A binder for this site on YqjX, an uncharacterized protein from Bacillus subtilis, has to cover nonpolar side chains that lie among acidic and polar ones. Burying the first kind is generally favorable, while taking water away from the second is costly unless new partners replace it. All structures and binding outcomes here are predictions drawn from modeled complexes, not measurements.

Target sequence: MNDHLKRGNLLWEGSRMFLPEHKQSLLERKRLKQKLQKPILDPDKLEEMNQTLCAAMEFAQDITVSCFQDGEIVCCTGKICRYEEFEKAVWIKGDEDQLYKLKLDQVLDIVL

Starting binder, an 80-residue minibinder: SERRRIIRQLINFLRSLIRKIDSGEPPSIRLAFHFLEIMIREARRNNMRRIIRIARRIIRVLRRGLSKRELERLLRELQQ

Modelled complex:
Amino acid sequence: MNDHLKRGNLLWEGSRMFLPEHKQSLLERKRLKQKLQKPILDPDKLEEMNQTLCAAMEFAQDITVSCFQDGEIVCCTGKICRYEEFEKAVWIKGDEDQLYKLKLDQVLDIVL
Amino acid sequence: SERRRIIRQLINFLRSLIRKIDSGEPPSIRLAFHFLEIMIREARRNNMRRIIRIARRIIRVLRRGLSKRELERLLRELQQ
């Protein structure tokens, strides 16, 4: 996921390559993503998931997280590297030091 | 196996608690209880009555205070 930072450095090369259809596609994905997230906004479930993430960080546990991201279910197992409160995202380090960025509002399940 | 995972997780939890006691960093007791409730639920699903009993004993130790001696005893029981 360091690609987001590297992509920022490459932005000057690609900034003029944004096509109108690309912007339209991104907006369409955003709307679909919001529709699919409605059933997961139970406040009690969100609180339990947050506590489970915090407990895993506190006691250095591996976790498995499944979430719905860009029309696909992403399942990641590993140690929590970072919790970004402003973006409401968690970074998980999995196999082969692969980093996964998962948004909490898209999480379907968390298993310790 | 699920049973080995549950045991490993509980061992890592006790080791983490003991490290916090040694470093003087107070652990979050609320998060510890939340973790232990998850472990009991998982142990119940796997019919691990010994593990449920150990987890409940850890809860009792935490309710009385952070006794390193008692936590080390429970860690040794898990490793047998």

The target offers a helical stretch from Glu48 to Phe59, the loop that follows it, and the terminal Leu112. The binder's first helix meets Phe59 with Phe13, Ser16 and Leu17, flanked by polar contacts from its Arg5, Gln9 and Lys20. Its second helix lies along the target helix. Each round edits the best design so far, the incumbent, and is judged against it.

Round 1 makes the edit R5F in the first helix, and the design ranks far worse. Binder Arg5 hydrogen-bonds to the backbone of target Leu112, which a phenyl ring cannot do. The edited binder has no reliable placement, so blaming that lost bond is an inference.

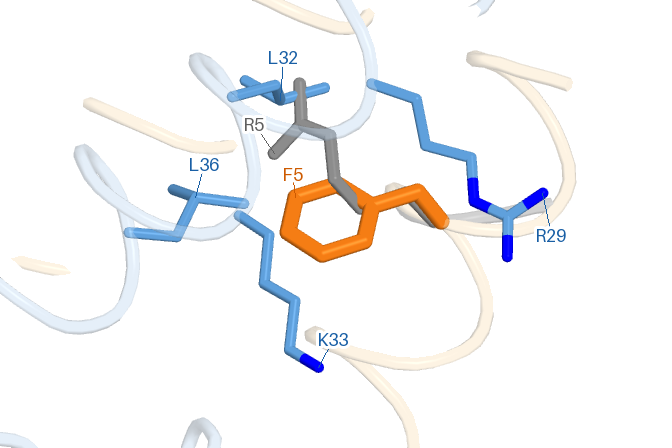
R5F is shown with the old binder overlaid on the new pose, the old side chain gray, the new one orange, and target Arg29, Leu32, Lys33 and Leu36 blue. In every panel, a dashed line is a polar contact in that particular model; the text goes by what most predictions agree on, which may be fewer bonds.

Round 2 combines L31A, I51H and L66I, a set the calculation disfavors. On the binder's second helix, Leu31 covers target Cys54, Ala55 and Glu58, whereas alanine reaches only Ala55. Binder positions 51, in the third helix, and 66, in a loop, make no lasting target contact before or after. Lost packing is a plausible cause, though the other two edits could affect the binder's own fold.

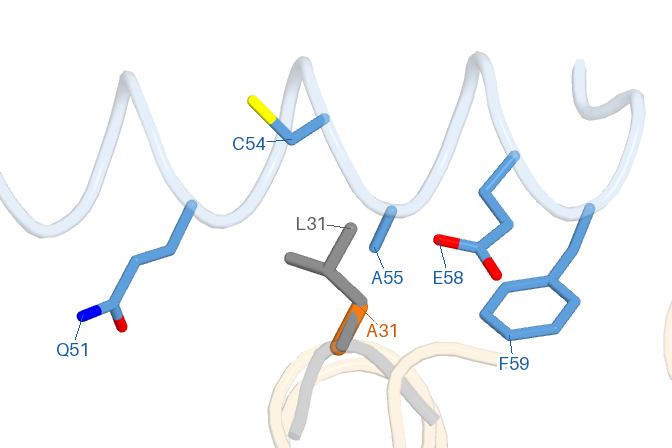
L31A is shown with target Cys54, Ala55 and Glu58.

In round 3, L31H alone ranks far worse. The histidine still rests against target Cys54 and Ala55 and adds a hydrogen bond to Glu58. Elsewhere, contacts shift: some appear, but binder Gln9 loses its bond to target Gln61, and binder His34 its bond to the backbone of target Thr52. The rigid ring may fit only by disturbing the rest of the interface.

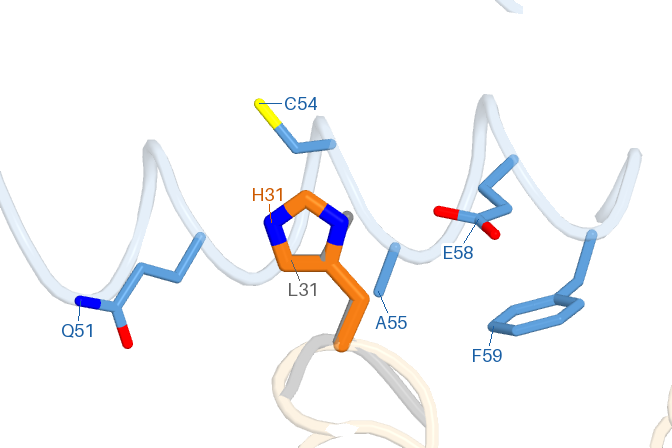
L31H is shown beside target Cys54, Ala55 and Glu58.

Round 4 brings S16K, L17V and R30Y together and is strongly disfavored. In the incumbent, Ser16 and Leu17 lie against target Phe59, while the second helix's Arg30 only grazes target Gln51. A poorer fit around Phe59 is possible, but the new complex is too uncertain to show it, and no single edit can be blamed.

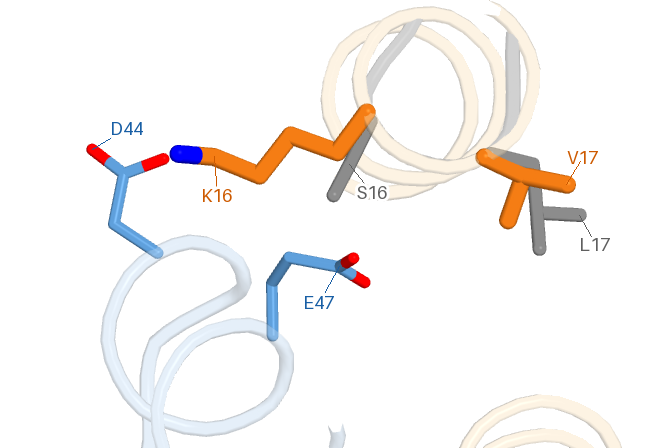
S16K and L17V are overlaid in the new pose, with target Asp44 and Glu47.

With H34L, round 5 ranks worse. His34, on the binder's second helix, packs against target Gln51 and Thr52 and hydrogen-bonds to both the side chain and backbone of Thr52. Leucine keeps only the Gln51 contact, suggesting that nonpolar bulk is not enough on this polar patch.

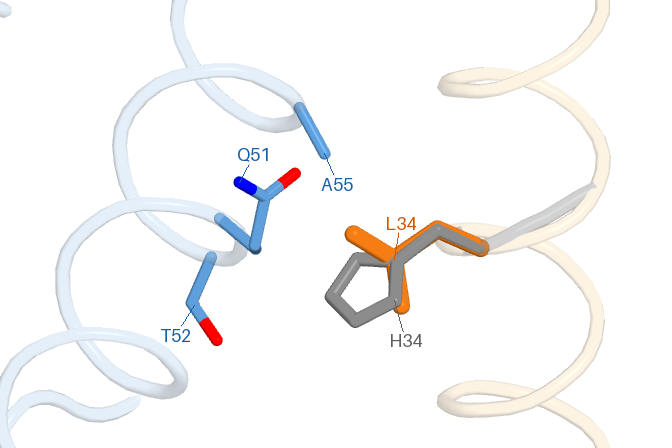
H34L is overlaid in the new pose, with target Gln51, Thr52 and Ala55.

Round 6 tries I38L, one turn along the same helix, and the calculation disfavors it. Both isomers touch target Thr52 and Leu112. They branch differently, but the contacts do not explain the result.

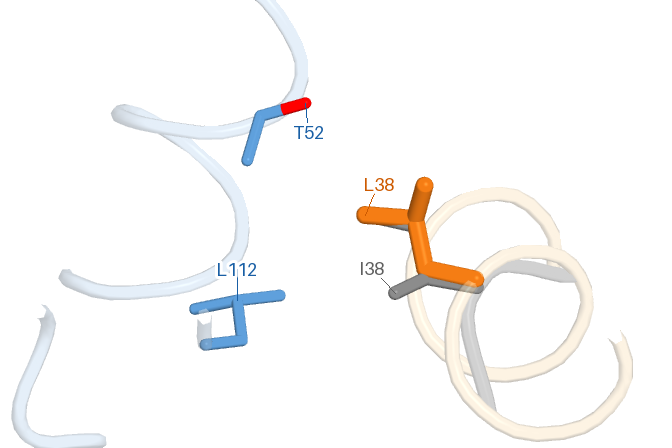
I38L is shown with target Thr52 and Leu112.

N12Q, in round 7, leaves the ranking about level. Asn12 on the binder's first helix only brushes target Phe59 and Gln61, while the longer glutamine bonds to the backbone of Ala60 and leans on Gln61. Binder Glu2 and Arg5 also gain contacts, but binder His34 loses its bond to the target backbone. Gains and losses may cancel, and the starting design remains the incumbent.

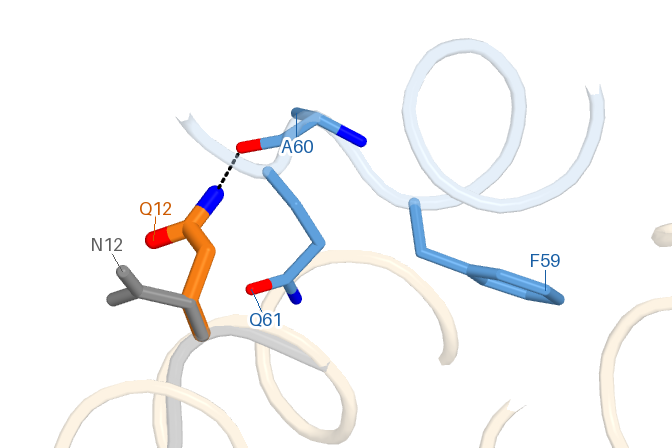
N12Q is overlaid in the new pose, with target Phe59, Ala60 and Gln61.

Round 8 joins N12Q with S16V and L31N. The design ranks better and becomes the incumbent, carrying all three edits forward. Binder Gln12 now rests on target Ala60, and binder Val16 offers target Phe59 a nonpolar surface in place of a hydroxyl. Binder Asn31 preserves the packing against target Cys54 and Ala55 while hydrogen-bonding to Glu58. Histidine makes the same contacts in round 3, so that bond is no guarantee of improvement, although the smaller amide may be easier to accommodate. Since N12Q alone is neutral, the gain probably involves one or both of the other edits, but neither is isolated.

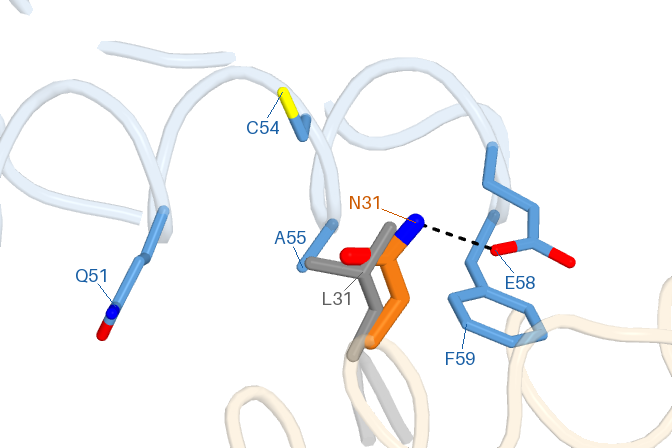
L31N is shown with target Cys54, Ala55, Glu58 and Phe59.

Round 9 applies V16S, N31A and F35V, and ranks far worse. The restored serine still touches target Phe59 and bonds to its backbone, but the alanine gives up target Cys54 and Glu58. Phe35, on the binder's second helix, spans target Gln61 and Leu112, whereas valine touches only Ala55. Shrinking side chains on adjacent turns probably leaves this face underpacked, though their shares cannot be separated.

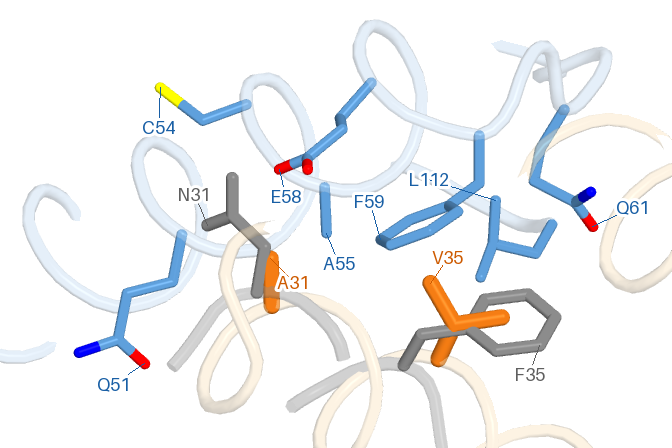
N31A and F35V are shown with target Cys54, Ala55, Glu58, Gln61 and Leu112.

The edit in round 10 is R5I, which is disfavored. Isoleucine loses the arginine's bond to the backbone of target Leu112 and finds no stable contact of its own, while binder Gln9, Gln12 and Asn31 also give up contacts. Together with R5F, this suggests that position 5 needs a long hydrogen-bond donor.

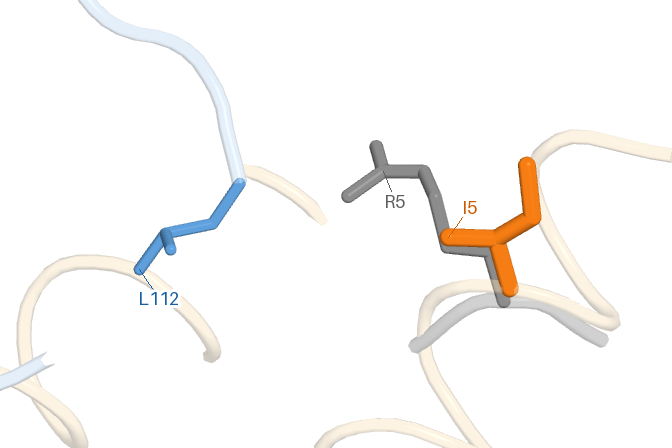
R5I is shown with target Leu112.

Round 11 introduces H34R and ranks far worse. The histidine's bonds to target Thr52 give way to a complex that cannot be modeled with confidence. Arginine also donates hydrogen bonds, so its length, flexibility or charge may be the difficulty.

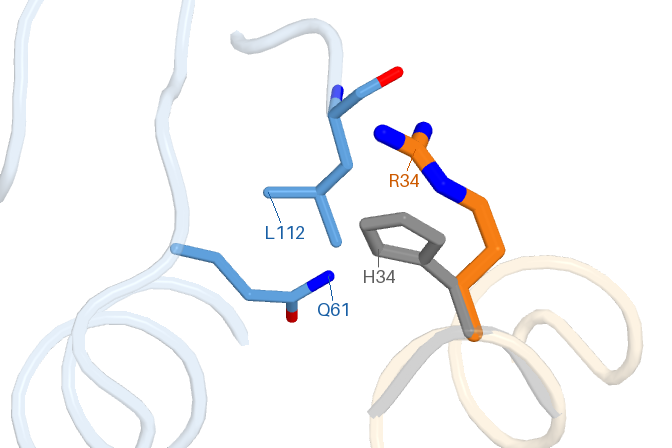
H34R is overlaid in the new pose, with target Gln61 and Leu112.

K20V, N31Y and H34S make up round 12, and the calculation strongly disfavors them. They replace the lysine that forms a salt bridge with target Glu58, the asparagine that bonds to the same carboxylate, and the ring lying on target Thr52. No trustworthy pose results, and the cost cannot be divided among the edits.

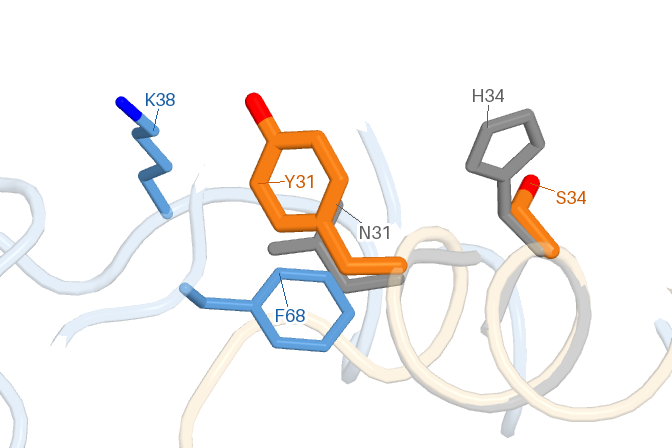
N31Y and H34S are overlaid in the new pose, with target Lys38 and Phe68.

Round 13 tests Q9Y in the first helix, which ranks far worse. The incumbent's Gln9 lies against target Gln61 and bonds to it through its own backbone. With tyrosine the binder adopts a different pose, setting the ring against target Pro39, Phe68 and Leu108. The close approach to Gln61 may leave too little room for an aromatic ring.

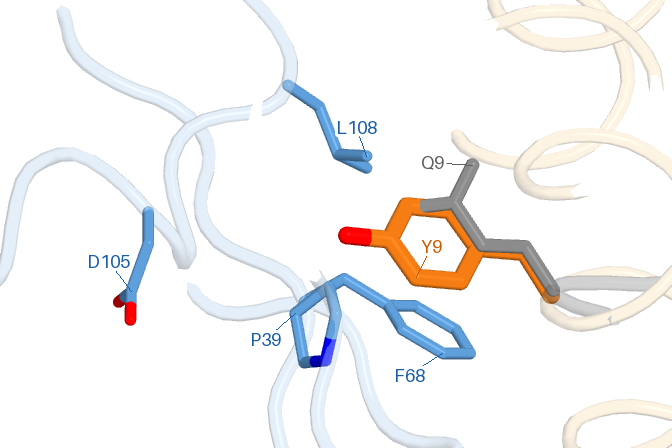
Q9Y is overlaid in the new pose, with target Pro39, Phe68 and Leu108.

In round 14, K20Y is heavily disfavored. Lys20, on the binder's first helix, packs along target Glu58 and pairs with its charge. Tyrosine cannot supply that charge, and the binder finds no dependable placement. This single edit supports the inference that the salt bridge matters, though the ring's bulk could also contribute.

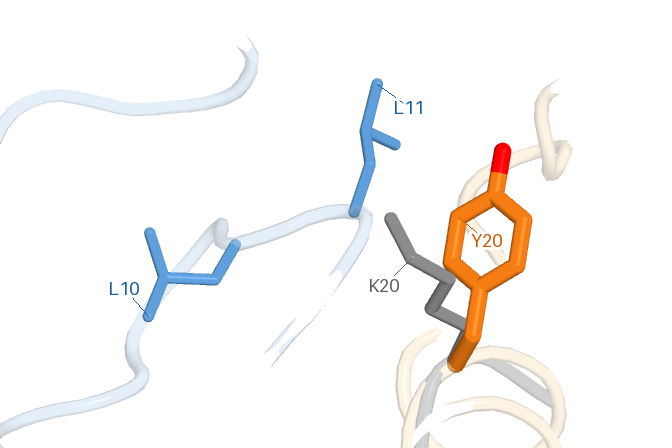
K20Y is overlaid in the new pose, with target Leu10 and Leu11.

Round 15 tests H34Y, which is favored by the calculation and enters the incumbent. Like histidine, tyrosine packs against target Gln51 and Thr52 and hydrogen-bonds to Thr52, but its bond to the target backbone goes to Glu48 instead. Set beside leucine, arginine and the serine of round 12, it suggests that this patch suits a flat ring bearing a polar group.

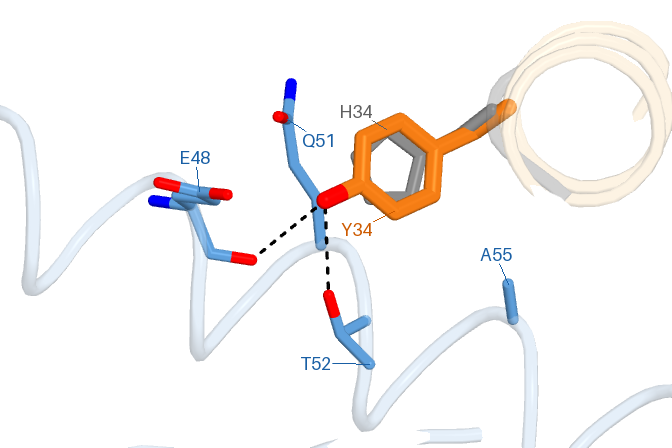
H34Y is shown with target Glu48, Gln51 and Thr52.

Round 16 repeats Q9Y on the new incumbent, and it again ranks far worse. Binder Gln9 holds the same contacts with target Gln61 beforehand, and this time the tyrosine variant has no convincing pose. The change at position 34 evidently does not rescue this edit.

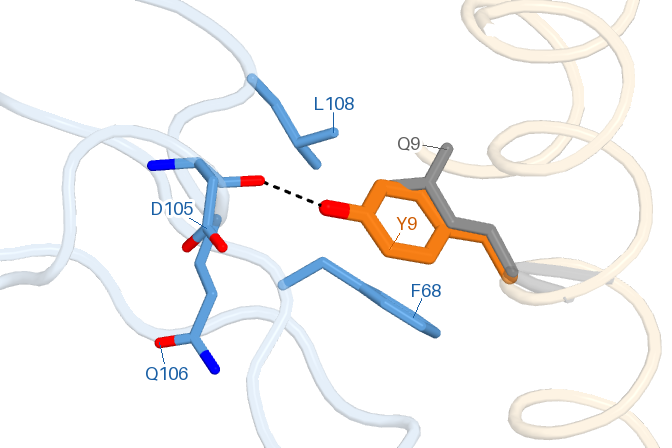
Q9Y is overlaid in the new pose, with target Phe68, Asp105, Gln106 and Leu108.

Round 17 makes S28N, in the loop between the binder's first two helices. It ranks slightly better and is kept. Both residues bond to target Glu58 through their own backbone, so the contacts leave the small gain unexplained.

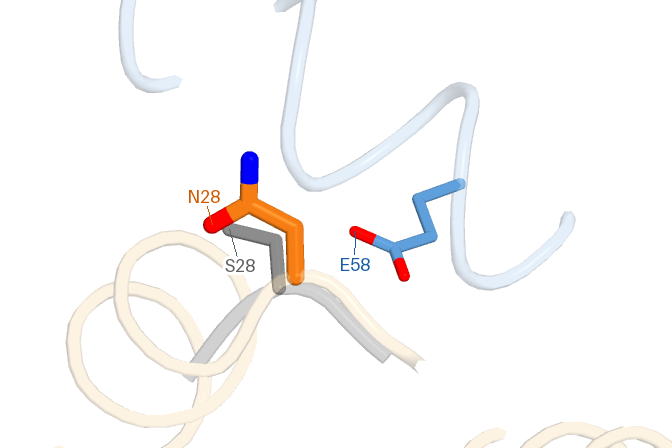
S28N is shown with target Glu58.

The best design carries N12Q, S16V, S28N, L31N and H34Y. It ranks far better than the start, and its interface is predicted with confidence.

Final sequence: SERRRIIRQLIQFLRVLIRKIDSGEPPNIRNAFYFLEIMIREARRNNMRRIIRIARRIIRVLRRGLSKRELERLLRELQQ

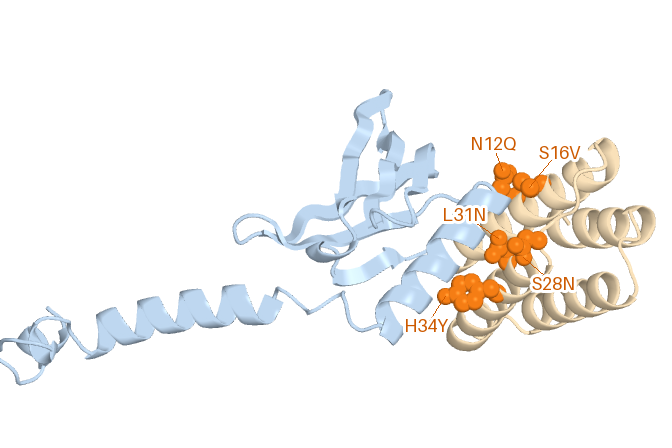
The final complex is shown with the target pale blue, the binder pale orange, and the side chains that differ from the start as orange spheres.

The predictions favor a binder that covers target Phe59 with nonpolar side chains, here Phe13, Val16 and Ala32, and target Leu112 with others, here Phe35 and Ile38. Around this packing they favor well-placed polar partners. Target Glu58 receives a positive charge from binder Lys20, a backbone hydrogen bond from position 28 and a compact amide at position 31. The target's Glu48, Gln51 and Thr52 suit an aromatic ring that can hydrogen-bond, tyrosine being the best tried at binder position 34. On the first helix, the favored design keeps Arg5 for the target's terminal backbone and sets glutamines at 9 and 12 against the target loop.

The calculation disfavors nonpolar replacements at binder position 5, tyrosine at 9 or 20, histidine at 31, leucine or arginine at 34, and leucine at 38. Shrinking position 31 to alanine or 35 to valine also looks unfavorable, although that evidence comes only from combined edits.